# Side-chain swaps in a nanobody modelled against acylphosphatase

The acylphosphatase surface covered by this nanobody (VHH) comprised a lysine-bearing helix end, the loop that followed it, parts of the neighbouring strands and another helix, and an extended segment near the C-terminus. It combined nonpolar patches with charged side chains and accessible backbone groups.

Target sequence: MAEGDTLISVDYEIFGKVQGVFFRKHTQAEGKKLGLVGWVQNTDRGTVQGQLQGPTSKVRHMQEWLKTKGSPKSHIDRANFINEKTIPKLDYSDFQIVK

Starting nanobody sequence: EVQLVESGGGLVQPGGSLRLSCAASGFTFSDIFMYWVRQAPGKGLEWVATINLDGSFKYYVDSVKGRFTISRDNAKKSLYLQMNSLRAEDTAVYYCARAKSTRTPARLDDDDGIYRGQGTLVTVSS

Folding the sequences together gives this model.
Amino acid sequence: MAEGDTLISVDYEIFGKVQGVFFRKHTQAEGKKLGLVGWVQNTDRGTVQGQLQGPTSKVRHMQEWLKTKGSPKSHIDRANFINEKTIPKLDYSDFQIVK
Amino acid sequence: EVQLVESGGGLVQPGGSLRLSCAASGFTFSDIFMYWVRQAPGKGLEWVATINLDGSFKYYVDSVKGRFTISRDNAKKSLYLQMNSLRAEDTAVYYCARAKSTRTPARLDDDDGIYRGQGTLVTVSS
Repeated sequence: MAEGDTLISVDYEIFGKVQGVFFRKHTQAEGKKLGLVGWVQNTDRGTVQGQLQGPTSKVRHMQEWLKTKGSPKSHIDRANFINEKTIPKLDYSDFQIVK
Repeated sequence: EVQLVESGGGLVQPGGSLRLSCAASGFTFSDIFMYWVRQAPGKGLEWVATINLDGSFKYYVDSVKGRFTISRDNAKKSLYLQMNSLRAEDTAVYYCARAKSTRTPARLDDDDGIYRGQGTLVTVSS
């Protein structure tokens, strides 16, 4: 079996009109659709942050979604991704909204 | 009330096969990732496999890749683990699991963050 899709973990923070527009709900839905685990949370700064874990190709798809699309009513000004690393196993069992 | 009932365990020789089943009730089965964890005698919980909502993504601990297959049937609210080429180190109680709804994301092998059933014992021995 090919080992083509290494598991990675990436932290993110998304800036723009991203709170009060169902951004977390859409982020959870997209993450689950892509088979990713992790979490998404509103911050006191008006941003949305979280963590993505899964196959590299699927994380890259999710990163592009977070940079360019988001929820229908959102407007994304900037997306930061940090702490990218290879992981030997997933840390979470689902993709959850954190309050 | 969340209920998970595992079955299909037993005694098998090395190289043998078993199929585990899990009957789920008390929640919307199709809306949540499901997974198997196991506990060998005297050891902690070890995550084994995870499956997403429709089975399009399946994840395995390295020690079982190529030997075990996780699957689900959402119409029957059932989760399965097909175990082939069994080894002595696969001996454990196997639990069907899902994440609890909590303020923090549930970790794969953290008993406090999961619902699991009573388990089904798999013994691999000559």

All structures were computed, and every statement about binding rests on a predicted assessment of the interface, not on measurement. Each mutant was compared with the parent, meaning the best design up to that point. Residues were numbered sequentially along each chain, not by an antibody scheme.

## 1. R107T

Computed against the parent, R107T was negative for binding. In CDR3, R107 had formed a salt bridge with target D91 and rested against target Y92. Threonine lacks both the charge and the reach for that pairing, which may explain why the mutant could not be placed reliably.

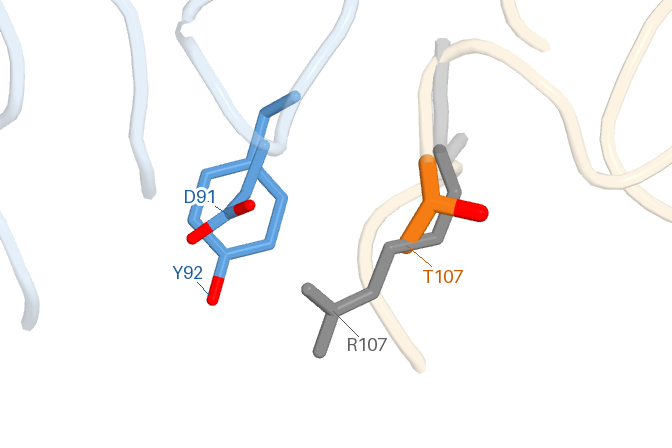
R107T near target D91 and Y92, with the old side chain in gray, the new one in orange and target residues in blue. Only one of the repeated predictions is pictured each time, with dashes for its possible hydrogen bonds; only those that persist from model to model count as bonds in the text.

## 2. L108I

For the L108I mutant, the predicted strength of binding grew. L108 in CDR3 had lain against target L90, D91, Y92 and S93, with a backbone-to-backbone hydrogen bond to D91. Isoleucine kept all but the L90 contact, so added contacts did not explain the gain; its β-branch may favor an extended backbone suited to that bond. The swap was carried forward.

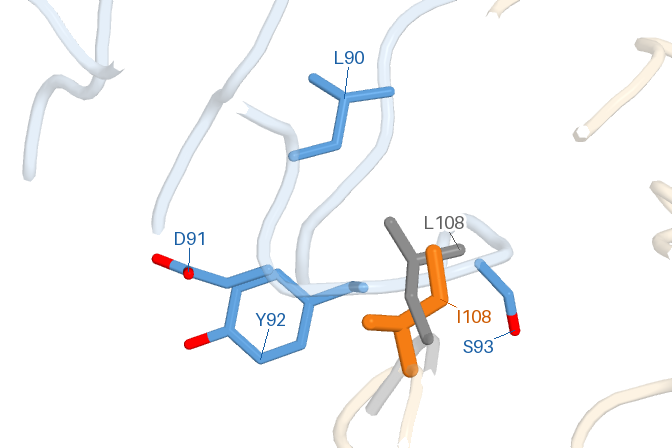
L108I beside target L90, D91, Y92 and S93.

## 3. R107N

R107N gave a binder predicted to be far looser than the parent. Arginine had touched target D91 and paired with its carboxylate, whereas the short, neutral asparagine left no dependable model of the complex. Loss of the charge pair was a plausible cause.

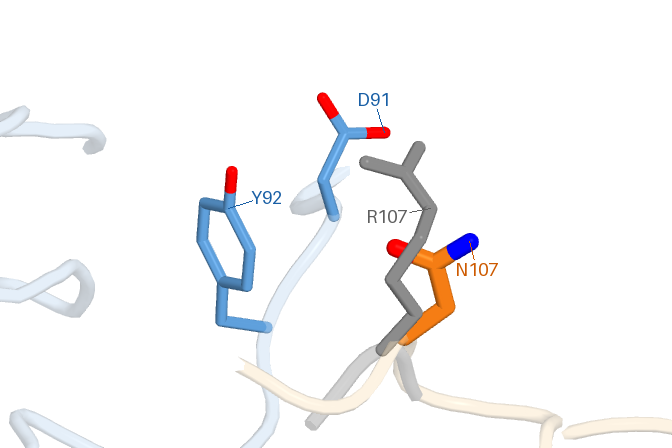
R107N with target D91 and Y92.

## 4. S56F

The computed effect of S56F on binding was essentially flat. Neither residue at this CDR2 position held a steady contact with the target, although binder Y59 gained one with target L7. The added ring apparently found no partner, and the parent was retained.

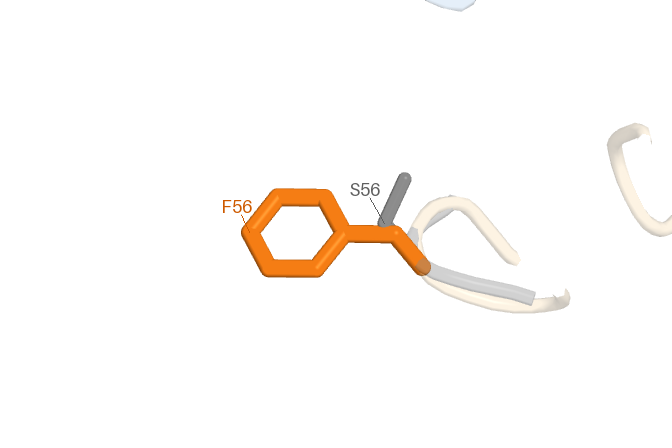
S56F, with no target residue near enough to be drawn.

## 5. P105R

With P105R, the predicted strength of binding shrank sharply. P105 in CDR3 had nestled against target W39, Y92 and V98, and the mutant had no convincing bound arrangement. This largely nonpolar patch probably suited a compact, rigid ring better than a long, charged chain.

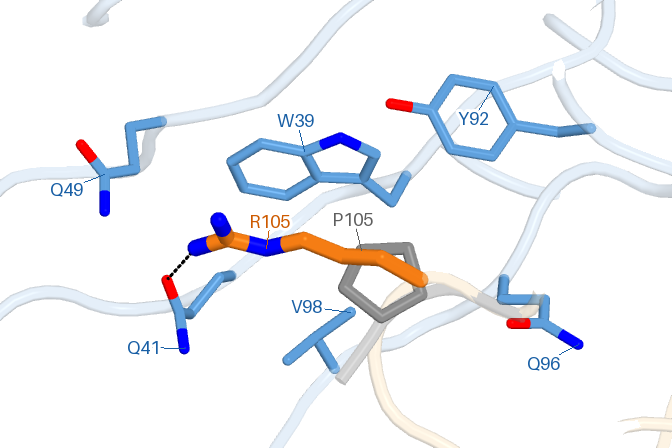
P105R among target residues including W39, Y92 and V98.

## 6. N52D

The N52D mutant was predicted to bind more tightly than the parent. N52 in CDR2 had only grazed target K32 and G35, and aspartate made no persistent contact, so direct contacts did not account for the result. Longer-range attraction to target lysines such as K32 was one possibility. This mutant became the parent.

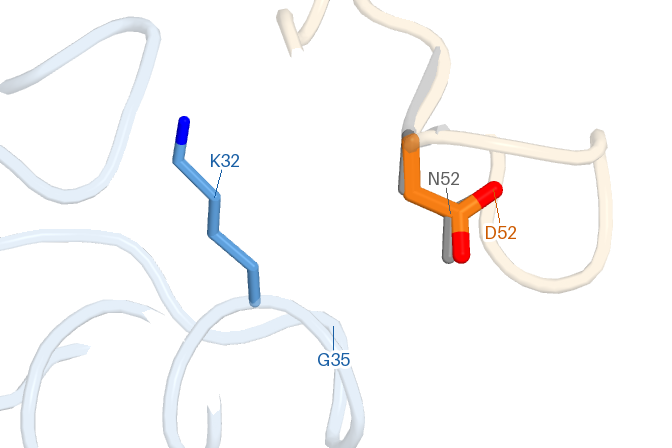
N52D near target K32 and G35.

## 7. Y35Q

Relative to the parent, Y35Q was computed to be strongly negative for binding. The binder's Y35, in CDR1, had pressed against target S93 and hydrogen-bonded to it. With glutamine, the placement became uncertain. An amide can also form hydrogen bonds, so the ring's shape and reach probably mattered.

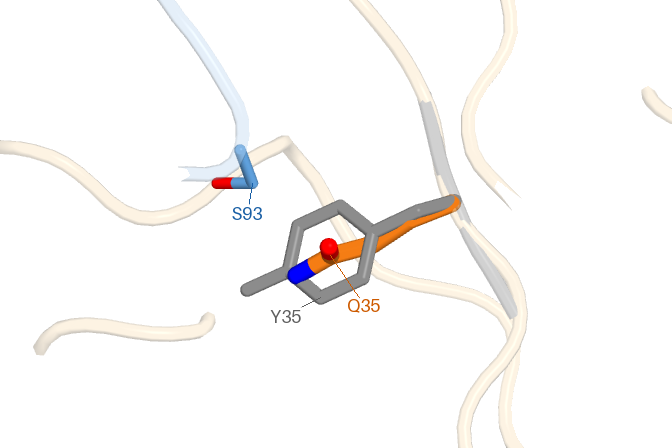
Y35Q laid onto the parent's pose, beside target S93.

## 8. A106Q

For A106Q, modelled binding strength fell steeply. A106 in CDR3 had hydrogen-bonded through its backbone to target Q96, and the mutant yielded no trustworthy complex. Glutamine has the same backbone groups, suggesting that its long, polar side chain was poorly accommodated.

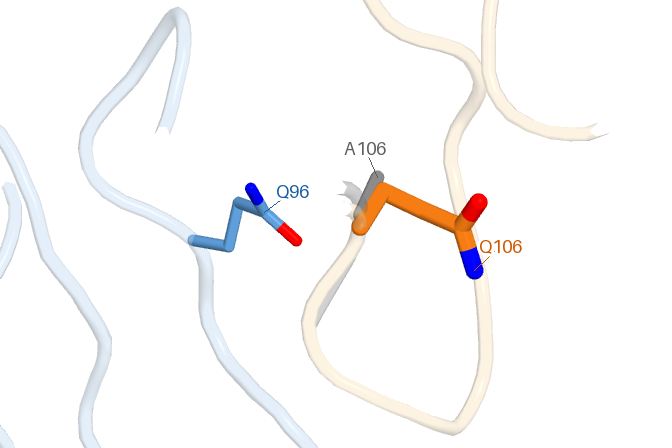
A106Q next to target Q96.

## 9. F33L

F33L was expected to leave the binder much looser than the parent. F33 in CDR1 had spanned two stretches of the target, touching K32, G35 and V37 in one and S93 and D94 in the other. The mutant lacked a well-defined pose, perhaps because leucine could not bridge them as a broad, flat ring did.

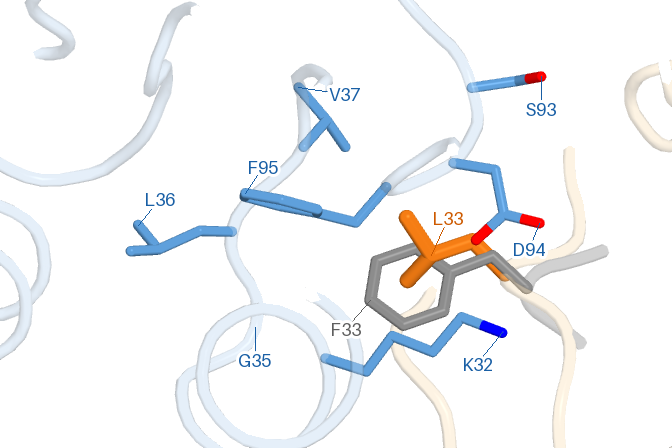
F33L amid target residues including K32, G35, V37, S93 and D94.

## 10. L53W

Computed against the parent, L53W was markedly unfavorable for binding. L53 in CDR2 had leaned on target K32, a helix residue whose side chain offers a hydrocarbon stem. The mutant could not be positioned with confidence, and the indole may have been too bulky there.

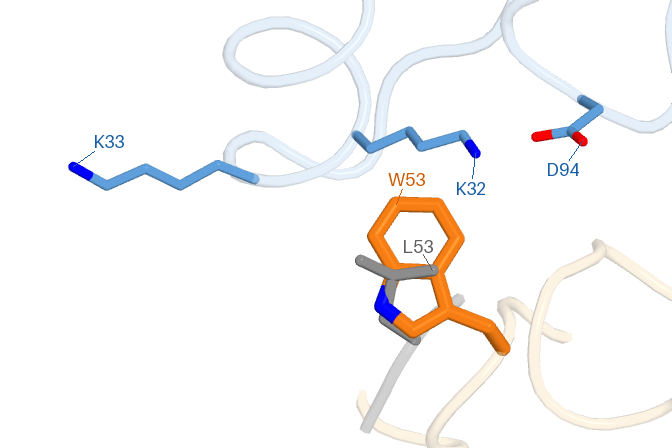
L53W with target K32, K33 and D94.

## 11. L53N

For the L53N mutant, predicted binding weakened greatly. Leucine's contact with target K32 gave way to an unresolved binding mode. Asparagine is similarly branched but polar, which suggested that nonpolar character mattered here as well as size.

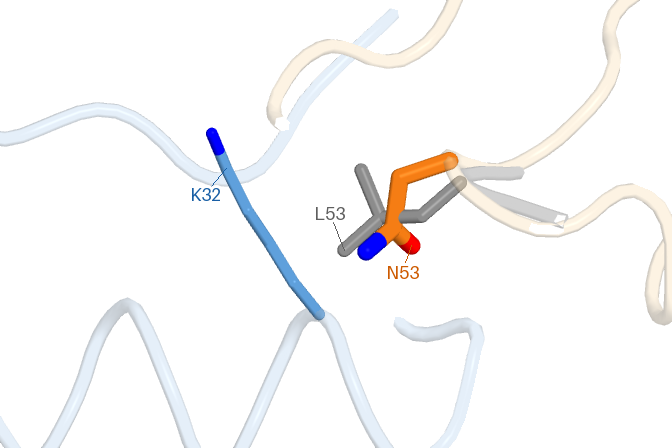
L53N superimposed on the parent's pose, near target K32.

## 12. A106G

A106G produced a binder modelled as far looser than the parent. Glycine could in principle have kept the backbone hydrogen bond to target Q96, yet no reliable complex emerged. Removing the methyl group may have made CDR3 too flexible to present that backbone.

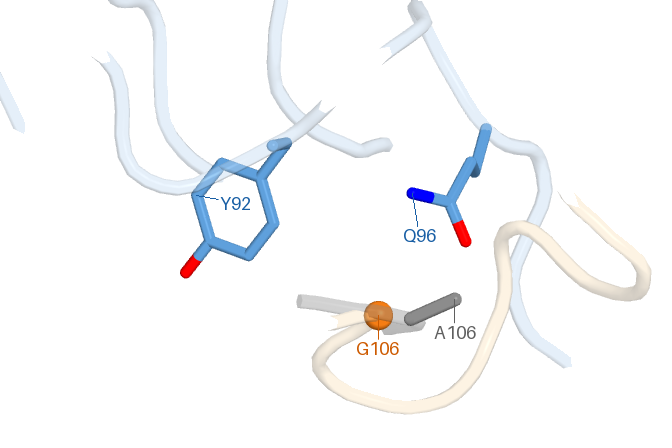
A106G placed on the parent's pose, with target Y92 and Q96.

## 13. F57W

The computed effect of F57W on binding was strongly negative. F57 in CDR2 had sat against target L34, G35 and K58, whereas the mutant's position was poorly determined. Aromatic character alone seemed insufficient, possibly because the larger ring did not fit beside the helices.

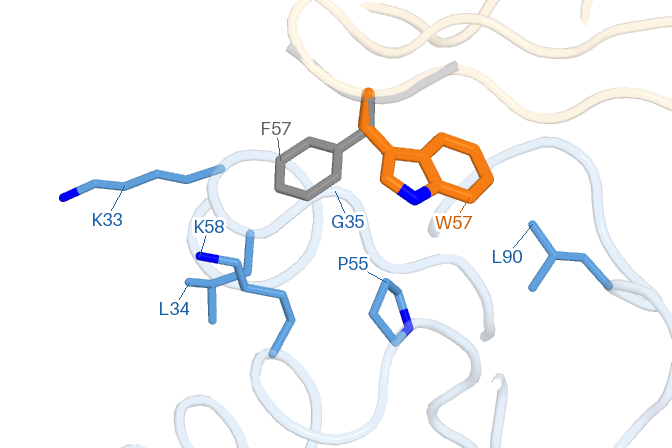
F57W overlaid on the parent's pose, with target residues including L34, G35 and K58.

## 14. R107N

When R107N was made in the parent that now carried N52D, predicted binding strength again dropped sharply. The arginine that paired with target D91 was gone, and no credible pose remained. The CDR2 swap apparently could not compensate for losing this salt bridge.

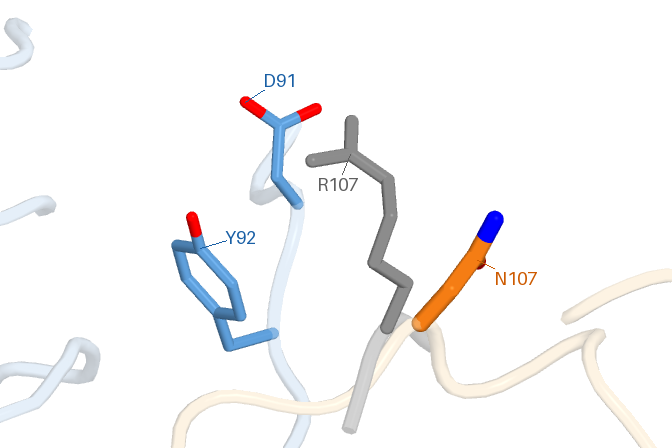
R107N laid onto the parent's pose, near target D91 and Y92.

## 15. F33M

The F33M mutant was predicted to be much looser than the parent. Phenylalanine had covered target K32, G35, V37, S93 and D94, but methionine gave no secure placement. Together with F33L, this suggested that the site needed the ring's shape as well as hydrophobicity.

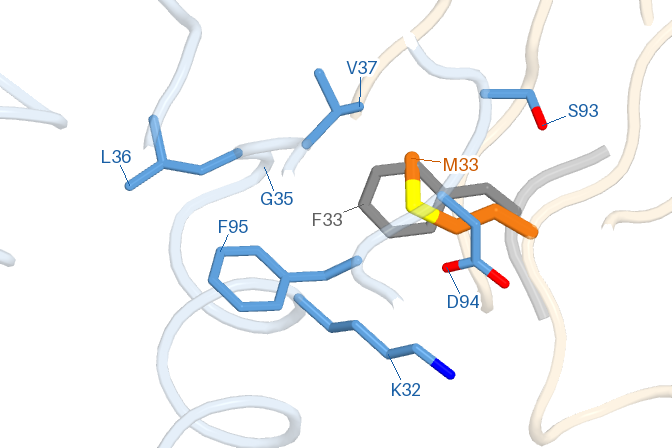
F33M among target residues including K32, G35, V37, S93 and D94.

## 16. R107Q

Compared with the parent, R107Q was computed to be highly detrimental to binding. Glutamine reaches further than asparagine or threonine, but cannot replace the salt bridge to target D91, and the modelled complex was again unreliable. These neutral replacements all pointed to a need for positive charge at sufficient reach.

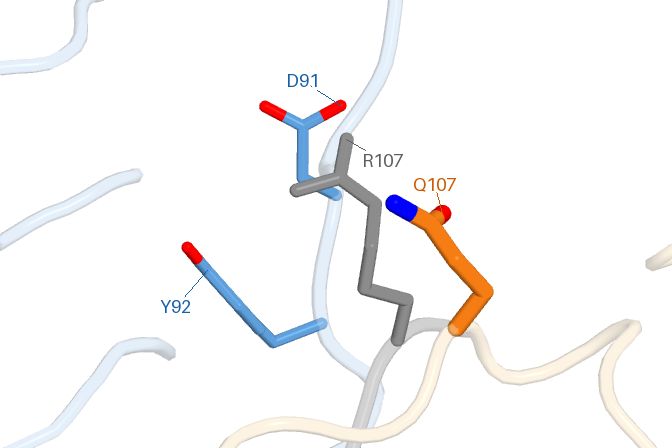
R107Q superimposed on the parent's pose, with target D91 and Y92.

## 17. L53I

For L53I, the expected strength of binding declined. Leucine had rested on target K32, whereas isoleucine merely brushed it. Keeping a nonpolar residue of the same size cost less than tryptophan or asparagine had, but moving the branch probably spoiled the fit. Leucine was retained.

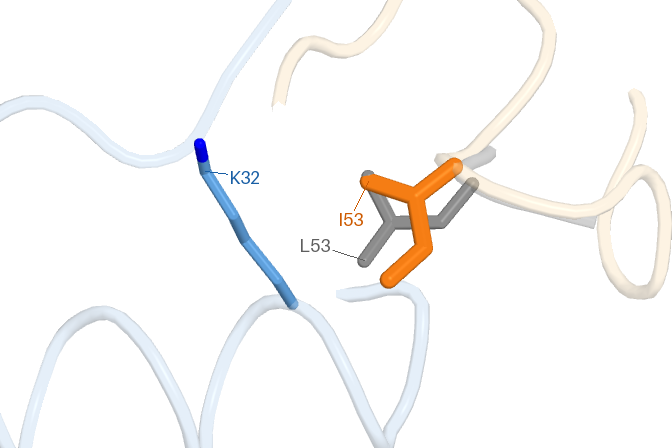
L53I beside target K32.

## 18. A106V

A106V gave a binder predicted to be tighter than the parent. Valine preserved the backbone hydrogen bond to target Q96 and added no steady contact that would explain the gain. A compact β-branched residue may have steadied the loop, avoiding both glycine's flexibility and glutamine's length. The swap was carried forward.

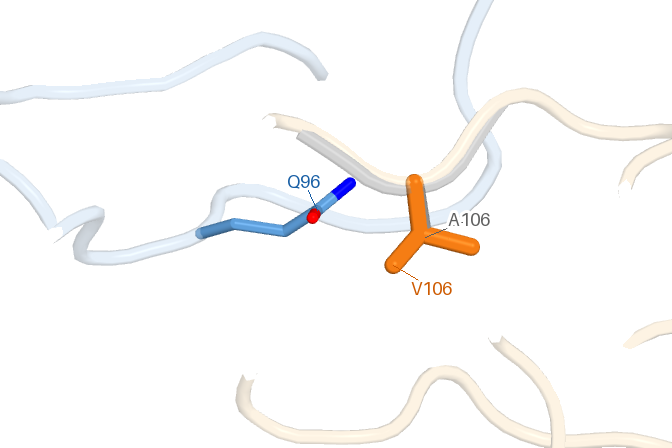
A106V next to target Q96.

## 19. R103G

Computed against the parent, R103G was about neutral for binding. Arginine and glycine at this CDR3 position both only skimmed target V98 and K99, while binder V106 gained a contact with target Q96 in the mutant. The arginine side chain appeared to contribute little, and the swap was not adopted.

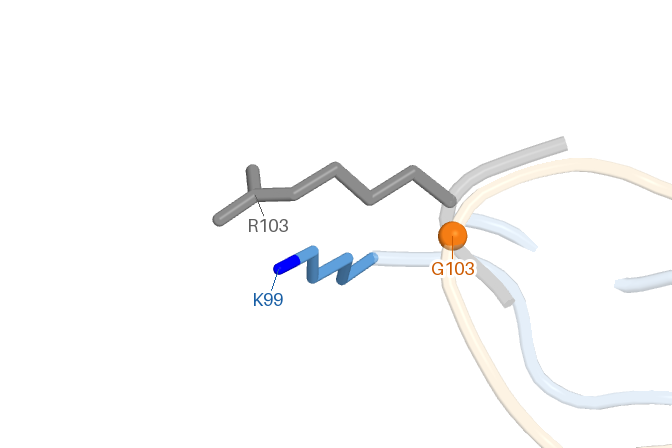
R103G near target K99.

## Final design

The best design was L108I+N52D+A106V, whose predicted binding ranked far above that of the starting nanobody and whose interface was modelled with confidence.

Final sequence: EVQLVESGGGLVQPGGSLRLSCAASGFTFSDIFMYWVRQAPGKGLEWVATIDLDGSFKYYVDSVKGRFTISRDNAKKSLYLQMNSLRAEDTAVYYCARAKSTRTPVRIDDDDGIYRGQGTLVTVSS

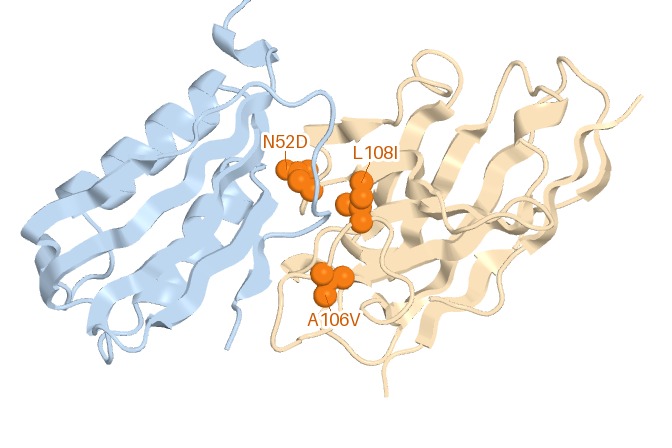
The whole final complex, with the target in pale blue, the binder in pale orange and the side chains of L108I+N52D+A106V as orange spheres.

## What the target wanted from a binder

The predictions favored closely fitted aromatic residues in CDR1 and CDR2: F33 bridging the target's K32–V37 stretch and its S93 and D94, Y35 on target S93, and F57 against target L34, G35 and K58. Leucine was preferred at binder position 53, against target K32, and aspartate over asparagine at 52. Binder T50 and Y59 also made contacts but were not varied.

In CDR3, the models favored proline at 105 on target W39, Y92 and V98, and arginine at 107 opposite target D91. They preferred β-branched, nonpolar residues at 106 and 108, where the binder's backbone hydrogen-bonded to the target.

Binder positions 56 and 103 tolerated the single swap tried at each. The predictions argued against removing the rings at 33 and 35, enlarging 53 or 57, making 53 polar, placing a long charged chain at 105, using glycine or glutamine at 106, and neutralizing 107.